# Editing a minibinder against a putative thioesterase

The starting design was a 64-residue minibinder, modelled with its first strand paired along a strand of its target, a putative thioesterase from Desulfuromonadales. All structures and effects on binding described here were computed, not measured.

Target sequence: MARLLVPEMTPVSPDGPPQFALEGWVDTAPFEDLLGIVIESAGKGRARLSLPFVVRLAQGGGVLHGGALTTLADTAVAMAIKTLLPAGTRFATTELSTRFLAPLCRGRVTAEACVTGPQGRTFQGEATVRDEEGCEVARFTSVFRVARGQGFDE

Starting binder: GREYELVMTVENNAKDPDGEDYTVTLKLYDEDGVEIASASVEAEDISEIRYAKHEALLEISPYF

Predicted structure:
Amino acid sequence: MARLLVPEMTPVSPDGPPQFALEGWVDTAPFEDLLGIVIESAGKGRARLSLPFVVRLAQGGGVLHGGALTTLADTAVAMAIKTLLPAGTRFATTELSTRFLAPLCRGRVTAEACVTGPQGRTFQGEATVRDEEGCEVARFTSVFRVARGQGFDE
Amino acid sequence: GREYELVMTVENNAKDPDGEDYTVTLKLYDEDGVEIASASVEAEDISEIRYAKHEALLEISPYF
């Protein structure tokens, strides 16, 4: 969970002093904390993350917002990747796809992620997203690239 | 429910081979593969891509 160093409505100031701090390498950032994302487990290129569907996460039709589902799955893959990388390694998602298979109407939603690679600087990620009854509500895939000069330059 | 697909891509537009000038694009497709929404946000380097992704998600959010 991130620690805010300024009031939460403070405009972003990239050139100023740090405005938040993370407590570890595998840890949620302020946006993920805003969504209520919790890291249930992470290790060996796998991660399980969850969030509760509370009313502020609803889209106009009353189901969980697709952006929240995508963020949950993407973050789960990102945490899984971080378990394979030294702390401080610079990387980014360069592609993702979320297929929304069924609406999430209530309860806690869980993403289970795994990662394969590297192939050079590239990792492949996938996650299944399920409701409390085990029903798959979304399927996620992504591509991550590690920035050059960090031991993956093949 | 109907099935939708959200797809993100990142393009490096820098003219210098070692330069960084990214565009992060989100596109939302219906189950027939028809694009129903899109948003693009620029990022100056690899560390900014995650913020551009979040910004594009907010911009596209009224559509899903």

Binder residues Y4, L6, M8 and V10 made backbone hydrogen bonds with target F100, T98, L96 and T94, respectively. From the binder's helix, I46 rested on target A147, I49 on target A92 and H54 on target F31, while K53 formed a salt bridge with target D74. Near the binder's C terminus, S61 and F64 met the target's H65–G67 stretch. This design was the first incumbent, the running best against which each mutant was compared.

## E3R, Y4F, E5R and Y51N

Together, E3R, Y4F, E5R and Y51N greatly weakened predicted binding relative to the incumbent. The mutant could not be placed reliably. Binder E5 had formed a salt bridge with target R99, so charge repulsion was plausible, but no edit could be singled out.

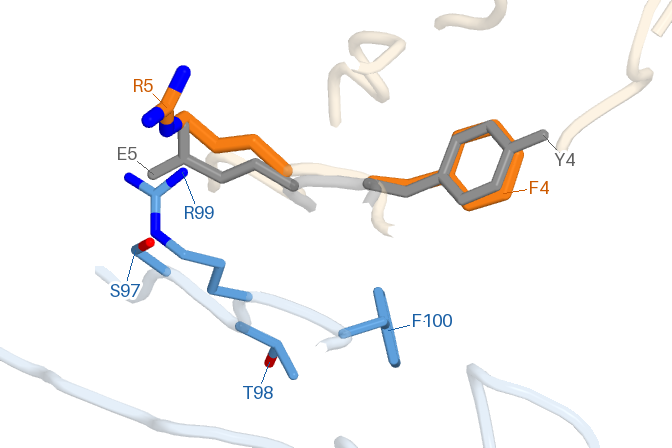
E5R and Y4F overlaid on the earlier design's pose, with old side chains in gray, new ones in orange and target S97–F100 in blue. Each close-up shows one of several predicted models, with close polar atoms joined by dashes; some don't hold up in repeat predictions, and the text doesn't count them.

## E5L

Introducing E5L kept predicted affinity about the same, and the incumbent stayed. Leucine gave up the hydrogen bond to target S97 and the salt bridge with R99, lying against that arginine instead. Those polar contacts appeared replaceable.

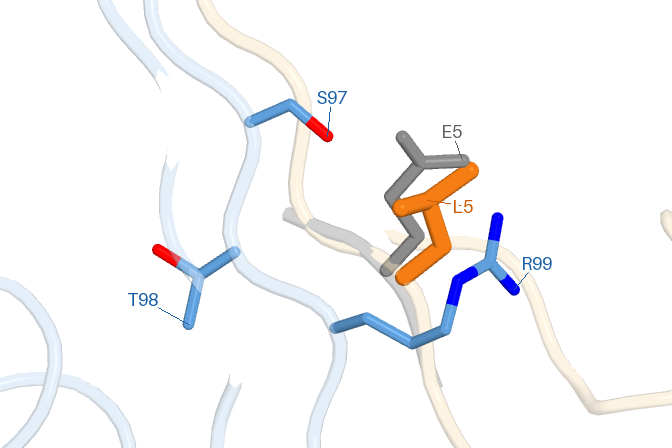
E5L beside target S97, T98 and R99.

## R2M

With R2M, modelled binding held roughly steady, and the edit was not kept. This binder loop residue only grazed target F100 as arginine, and F100 and L101 as methionine, probably too lightly to matter.

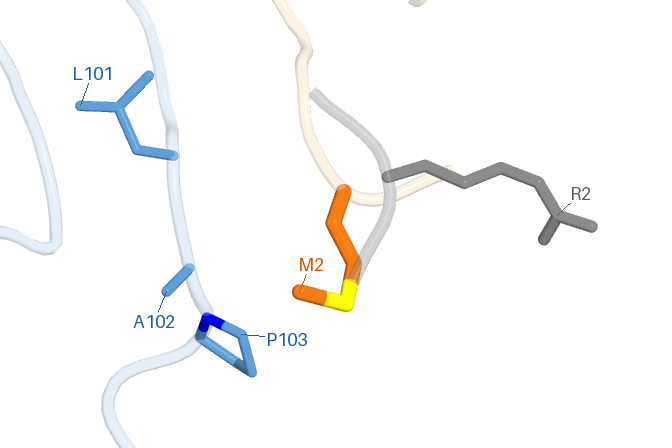
R2M near target L101, A102 and P103.

## Y4F, E5F, K53F and S61E

The mutant carrying Y4F, E5F, K53F and S61E was predicted to bind more weakly and was dropped. Its placement was uncertain. Phenylalanines could not preserve the salt bridges to target R99 and D74, though the cost of each edit remained unknown.

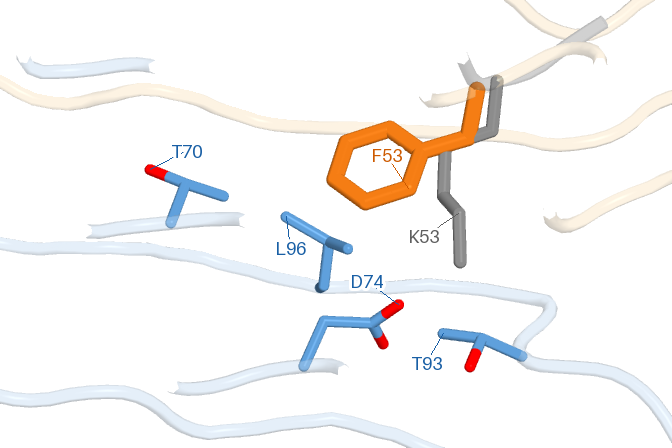
K53F with target T70, D74, T93 and L96.

## Y4F, A14S, I36V and E59M

Introducing Y4F, A14S, I36V and E59M left expected affinity about level, so none was retained. Binder F4 kept tyrosine's backbone bond and packing with target F100, suggesting that the hydroxyl was dispensable. The other positions made no lasting target contact before or after.

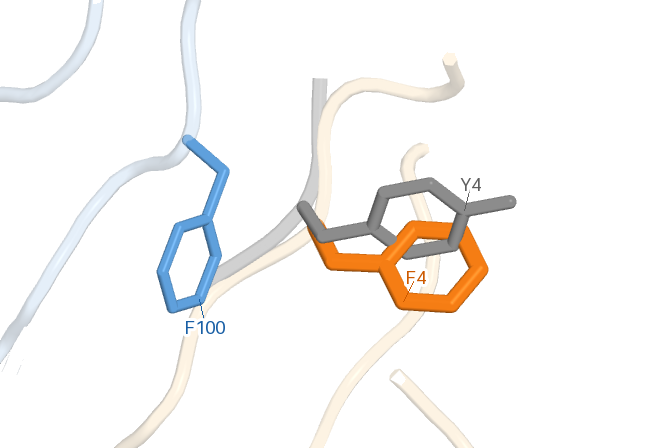
Y4F against target F100.

## E3F, I46A, I49R and F64Y

With E3F, I46A, I49R and F64Y, computed binding weakened sharply, and the set was discarded. All the original side chains had touched the target, including the helix isoleucines on target A147 and A92. No dependable complex emerged to show which change mattered.

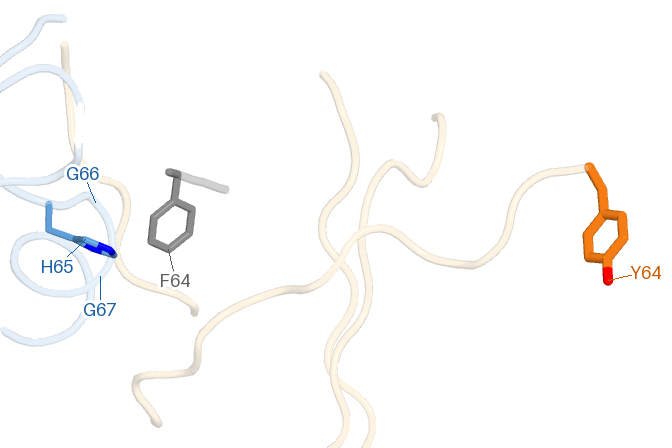
F64Y overlaid on the earlier design's pose, beside target H65, G66 and G67.

## E3Q

E3Q left predicted binding essentially unchanged and was not adopted. In the binder's opening loop, glutamine leaned on target L101 as glutamate had, so that contact seemed not to need a charge.

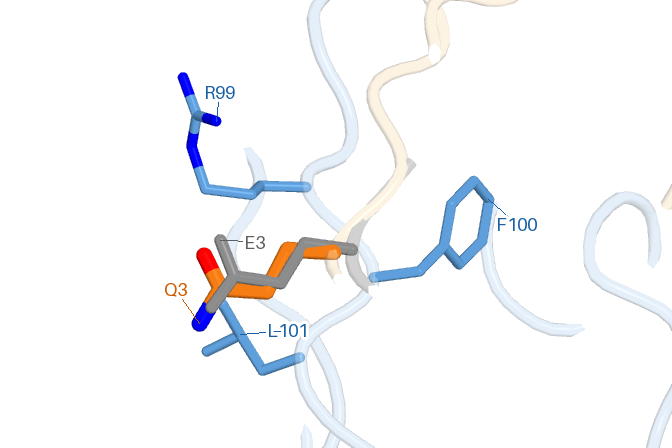
E3Q near target R99, F100 and L101.

## L6T

Introducing L6T lowered modelled affinity, so leucine stayed. From the binder's first strand, it had reached target T70 and F100. Threonine kept the backbone pairing and F100 contact and added a hydrogen bond to target T98, but lost T70, which binder L57 now touched. The new bond apparently could not replace leucine's nonpolar bulk.

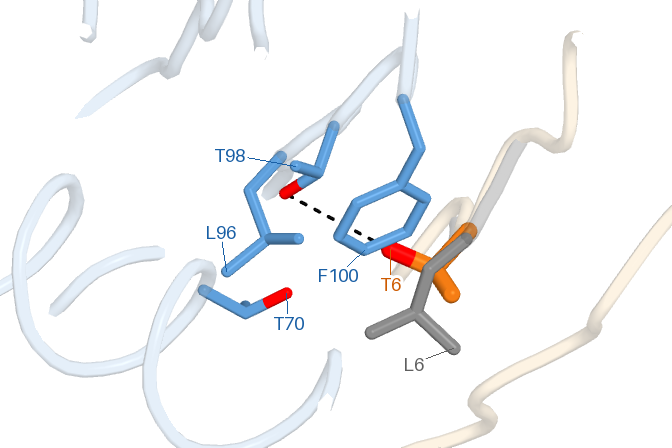
L6T among target T70, L96, T98 and F100.

## F64L

With F64L, predicted binding improved, and this mutant became the incumbent. The binder's last residue still lay against target H65 and G66 and kept its backbone bond to G66, but it left G67 and touched F100. A smaller, branched side chain may have fitted better than a rigid ring where these glycines expose the target's backbone.

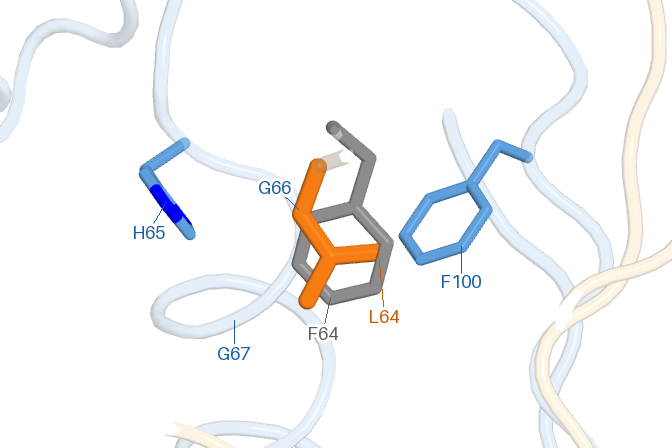
F64L with target H65, G66, G67 and F100.

## M8S

M8S greatly weakened computed binding and was rejected. Methionine had stretched from the binder's first strand across target T93, T94, E95 and L96. Serine retained only the packing and backbone bond with L96. Binder L57 gained contact with target T70, but this seemingly did not offset the lost coverage.

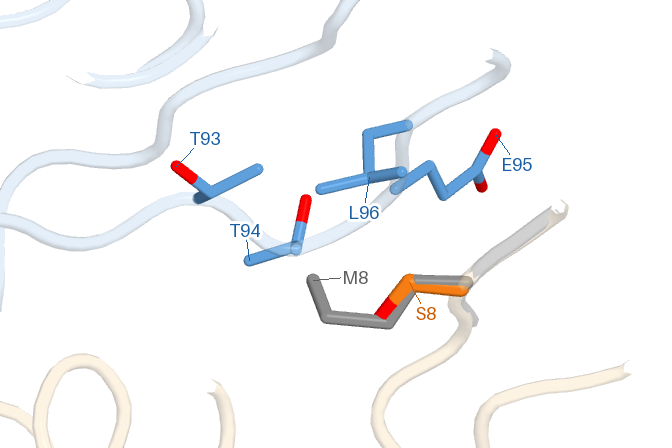
M8S beside target T93–L96.

## V10T

Introducing V10T raised predicted affinity, and it joined F64L in the incumbent. Threonine, similar in shape to valine, preserved the packing and strand pairing with target T94 while adding a hydrogen bond to that residue's backbone. This extra bond was a likely source of the gain. Binder E3 also picked up contact with target R99, and binder I46 with target R145.

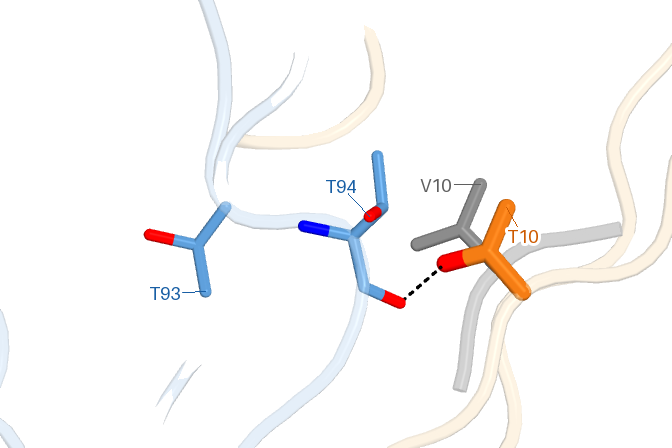
V10T beside target T93 and T94.

## L64F

With the reversion L64F, modelled binding weakened, so L64 remained. The ring returned to target G67, and binder E3 lost its packing against target R99. Phenylalanine also touched target F100 this time, so leucine's advantage more likely lay in its shape than in simply reaching F100.

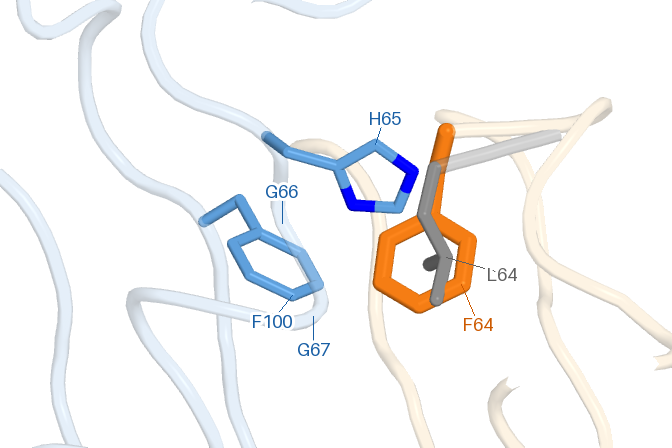
L64F with target H65, G66, G67 and F100.

## Y51Q

Y51Q left expected binding about where it was, and the incumbent stood. Neither tyrosine nor glutamine at this binder helix position consistently touched the target.

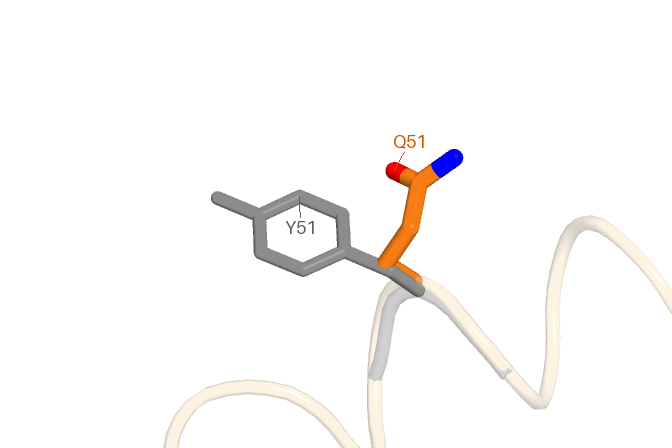
Y51Q, with no target residue near enough to draw.

## L6F, M8W, L28V and K53H

Introducing L6F, M8W, L28V and K53H lowered predicted affinity steeply, and none was kept. The mutant's position on the target was unresolved. Larger rings may have crowded the paired strands, and histidine may have failed to replace lysine opposite target D74, but these effects could not be separated.

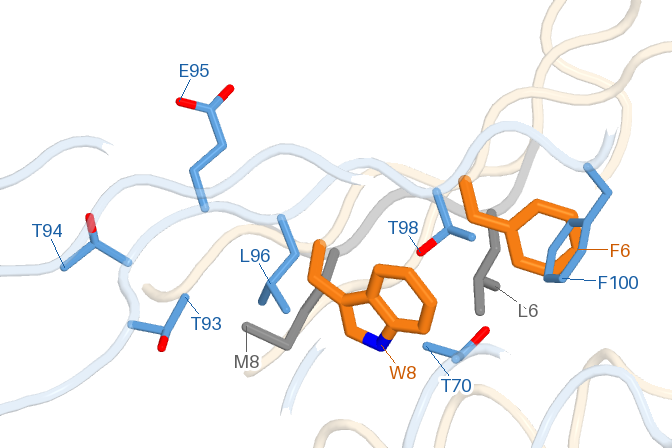
M8W and L6F with target T70, T93–L96, T98 and F100.

## S40D, S47D, Y51Q and E59Q

With S40D, S47D, Y51Q and E59Q, computed binding improved, and all four entered the incumbent. On the binder's helix, D47 formed a salt bridge with target R90 where serine had lacked a stable partner, and neighbouring I46 gained contact with target F91. The other edited positions still made no persistent contact. The new charge pair was the most plausible explanation, although S47D was never tested alone.

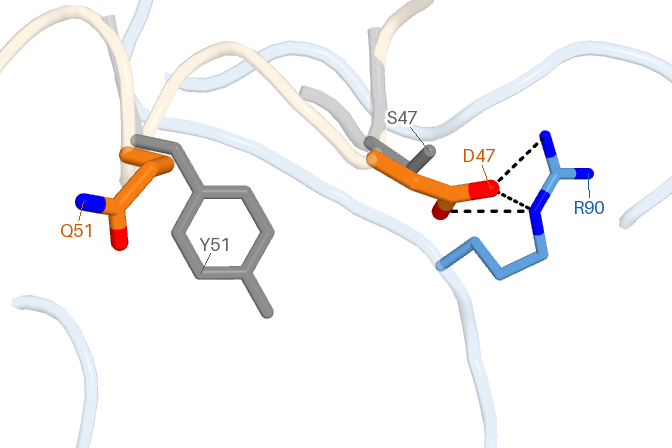
S47D and Y51Q, shown with target R90.

## T10V, D47S, P62Q and L64F

Combining T10V, D47S, P62Q and L64F gave far weaker predicted binding, and the incumbent was retained. The extra hydrogen bond to target T94 and the salt bridge to R90 disappeared, and the terminal ring touched target G67 but not H65. Binder I46 also lost target R145, and binder S61 lost a hydrogen bond to H65. Undoing earlier gains probably contributed, though an indirect effect of P62Q could not be excluded.

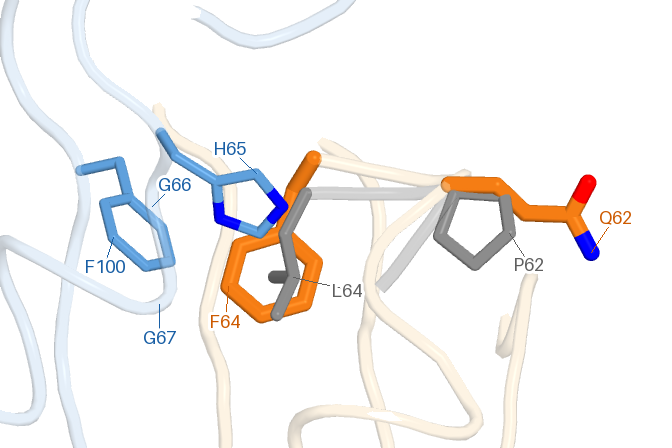
L64F and P62Q, shown with target H65, G66, G67 and F100.

## L6Q

Introducing L6Q cut modelled affinity severely, and it was set aside. Glutamine kept leucine's contacts and added a hydrogen bond to target T70. Elsewhere, binder D47 gained packing against target R90, but binder E5 and I46 lost packing against target R99 and F91, and binder L64 lost its backbone bond to target G66. As with threonine, burying a polar group here appeared to cost more than a hydrogen bond returned.

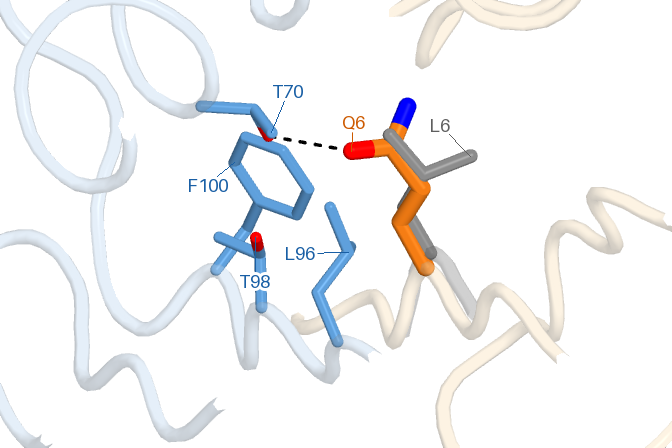
L6Q among target T70, L96, T98 and F100.

## T10V, E11K, K53F and L64F

With T10V, E11K, K53F and L64F, predicted binding fell far below the incumbent's, and the edits were dropped. Binder F53 traded the salt bridge with target D74 for packing against T70 and L96, while binder R50 paired with target E32. Binder V10 lacked the extra bond to target T94, the terminal ring again met target G67, and binder I46 lost target R145. Binder position 11 had no regular partner either way. With two unfavorable reversions present, K53F could not be judged alone.

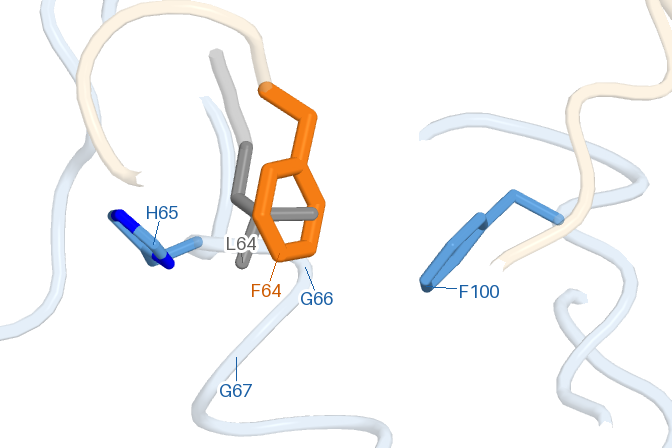
L64F beside target H65, G66, G67 and F100.

## The final design

The best design carried V10T, S40D, S47D, Y51Q, E59Q and F64L. It was predicted to bind far better than the start, with a confidently modelled interface.

Final binder: GREYELVMTTENNAKDPDGEDYTVTLKLYDEDGVEIASADVEAEDIDEIRQAKHEALLQISPYL

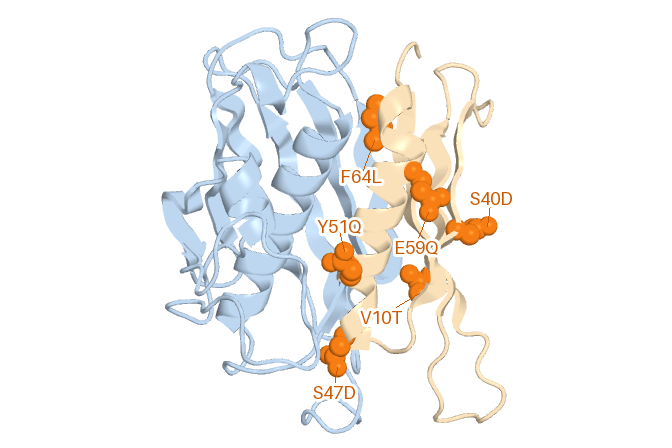
The whole final complex, with the target in pale blue, the binder in pale orange and side chains that differ from the start as orange spheres.

## What this target wants

The predictions favored a binder strand paired with target T94–F100 through positions 4, 6, 8 and 10. Position 4 accepted tyrosine or phenylalanine. Positions 6 and 8 did best with substantial nonpolar side chains, leucine and methionine, while position 10 preferred threonine, which added a hydrogen bond without sacrificing packing. At position 64, leucine suited target H65 and G66 better than phenylalanine.

The favored helix set I46 and I49 against the target around A92, H54 against target F31, and K53 and D47 opposite target D74 and R90, although none of these was tested individually. Binder positions 2, 3 and 5 tolerated the single edits tried.

The predictions argued against polar side chains at position 6, even ones that gained hydrogen bonds, and against shrinking position 8 to serine. Changing several contact residues at once also fared poorly in every such mutant modelled.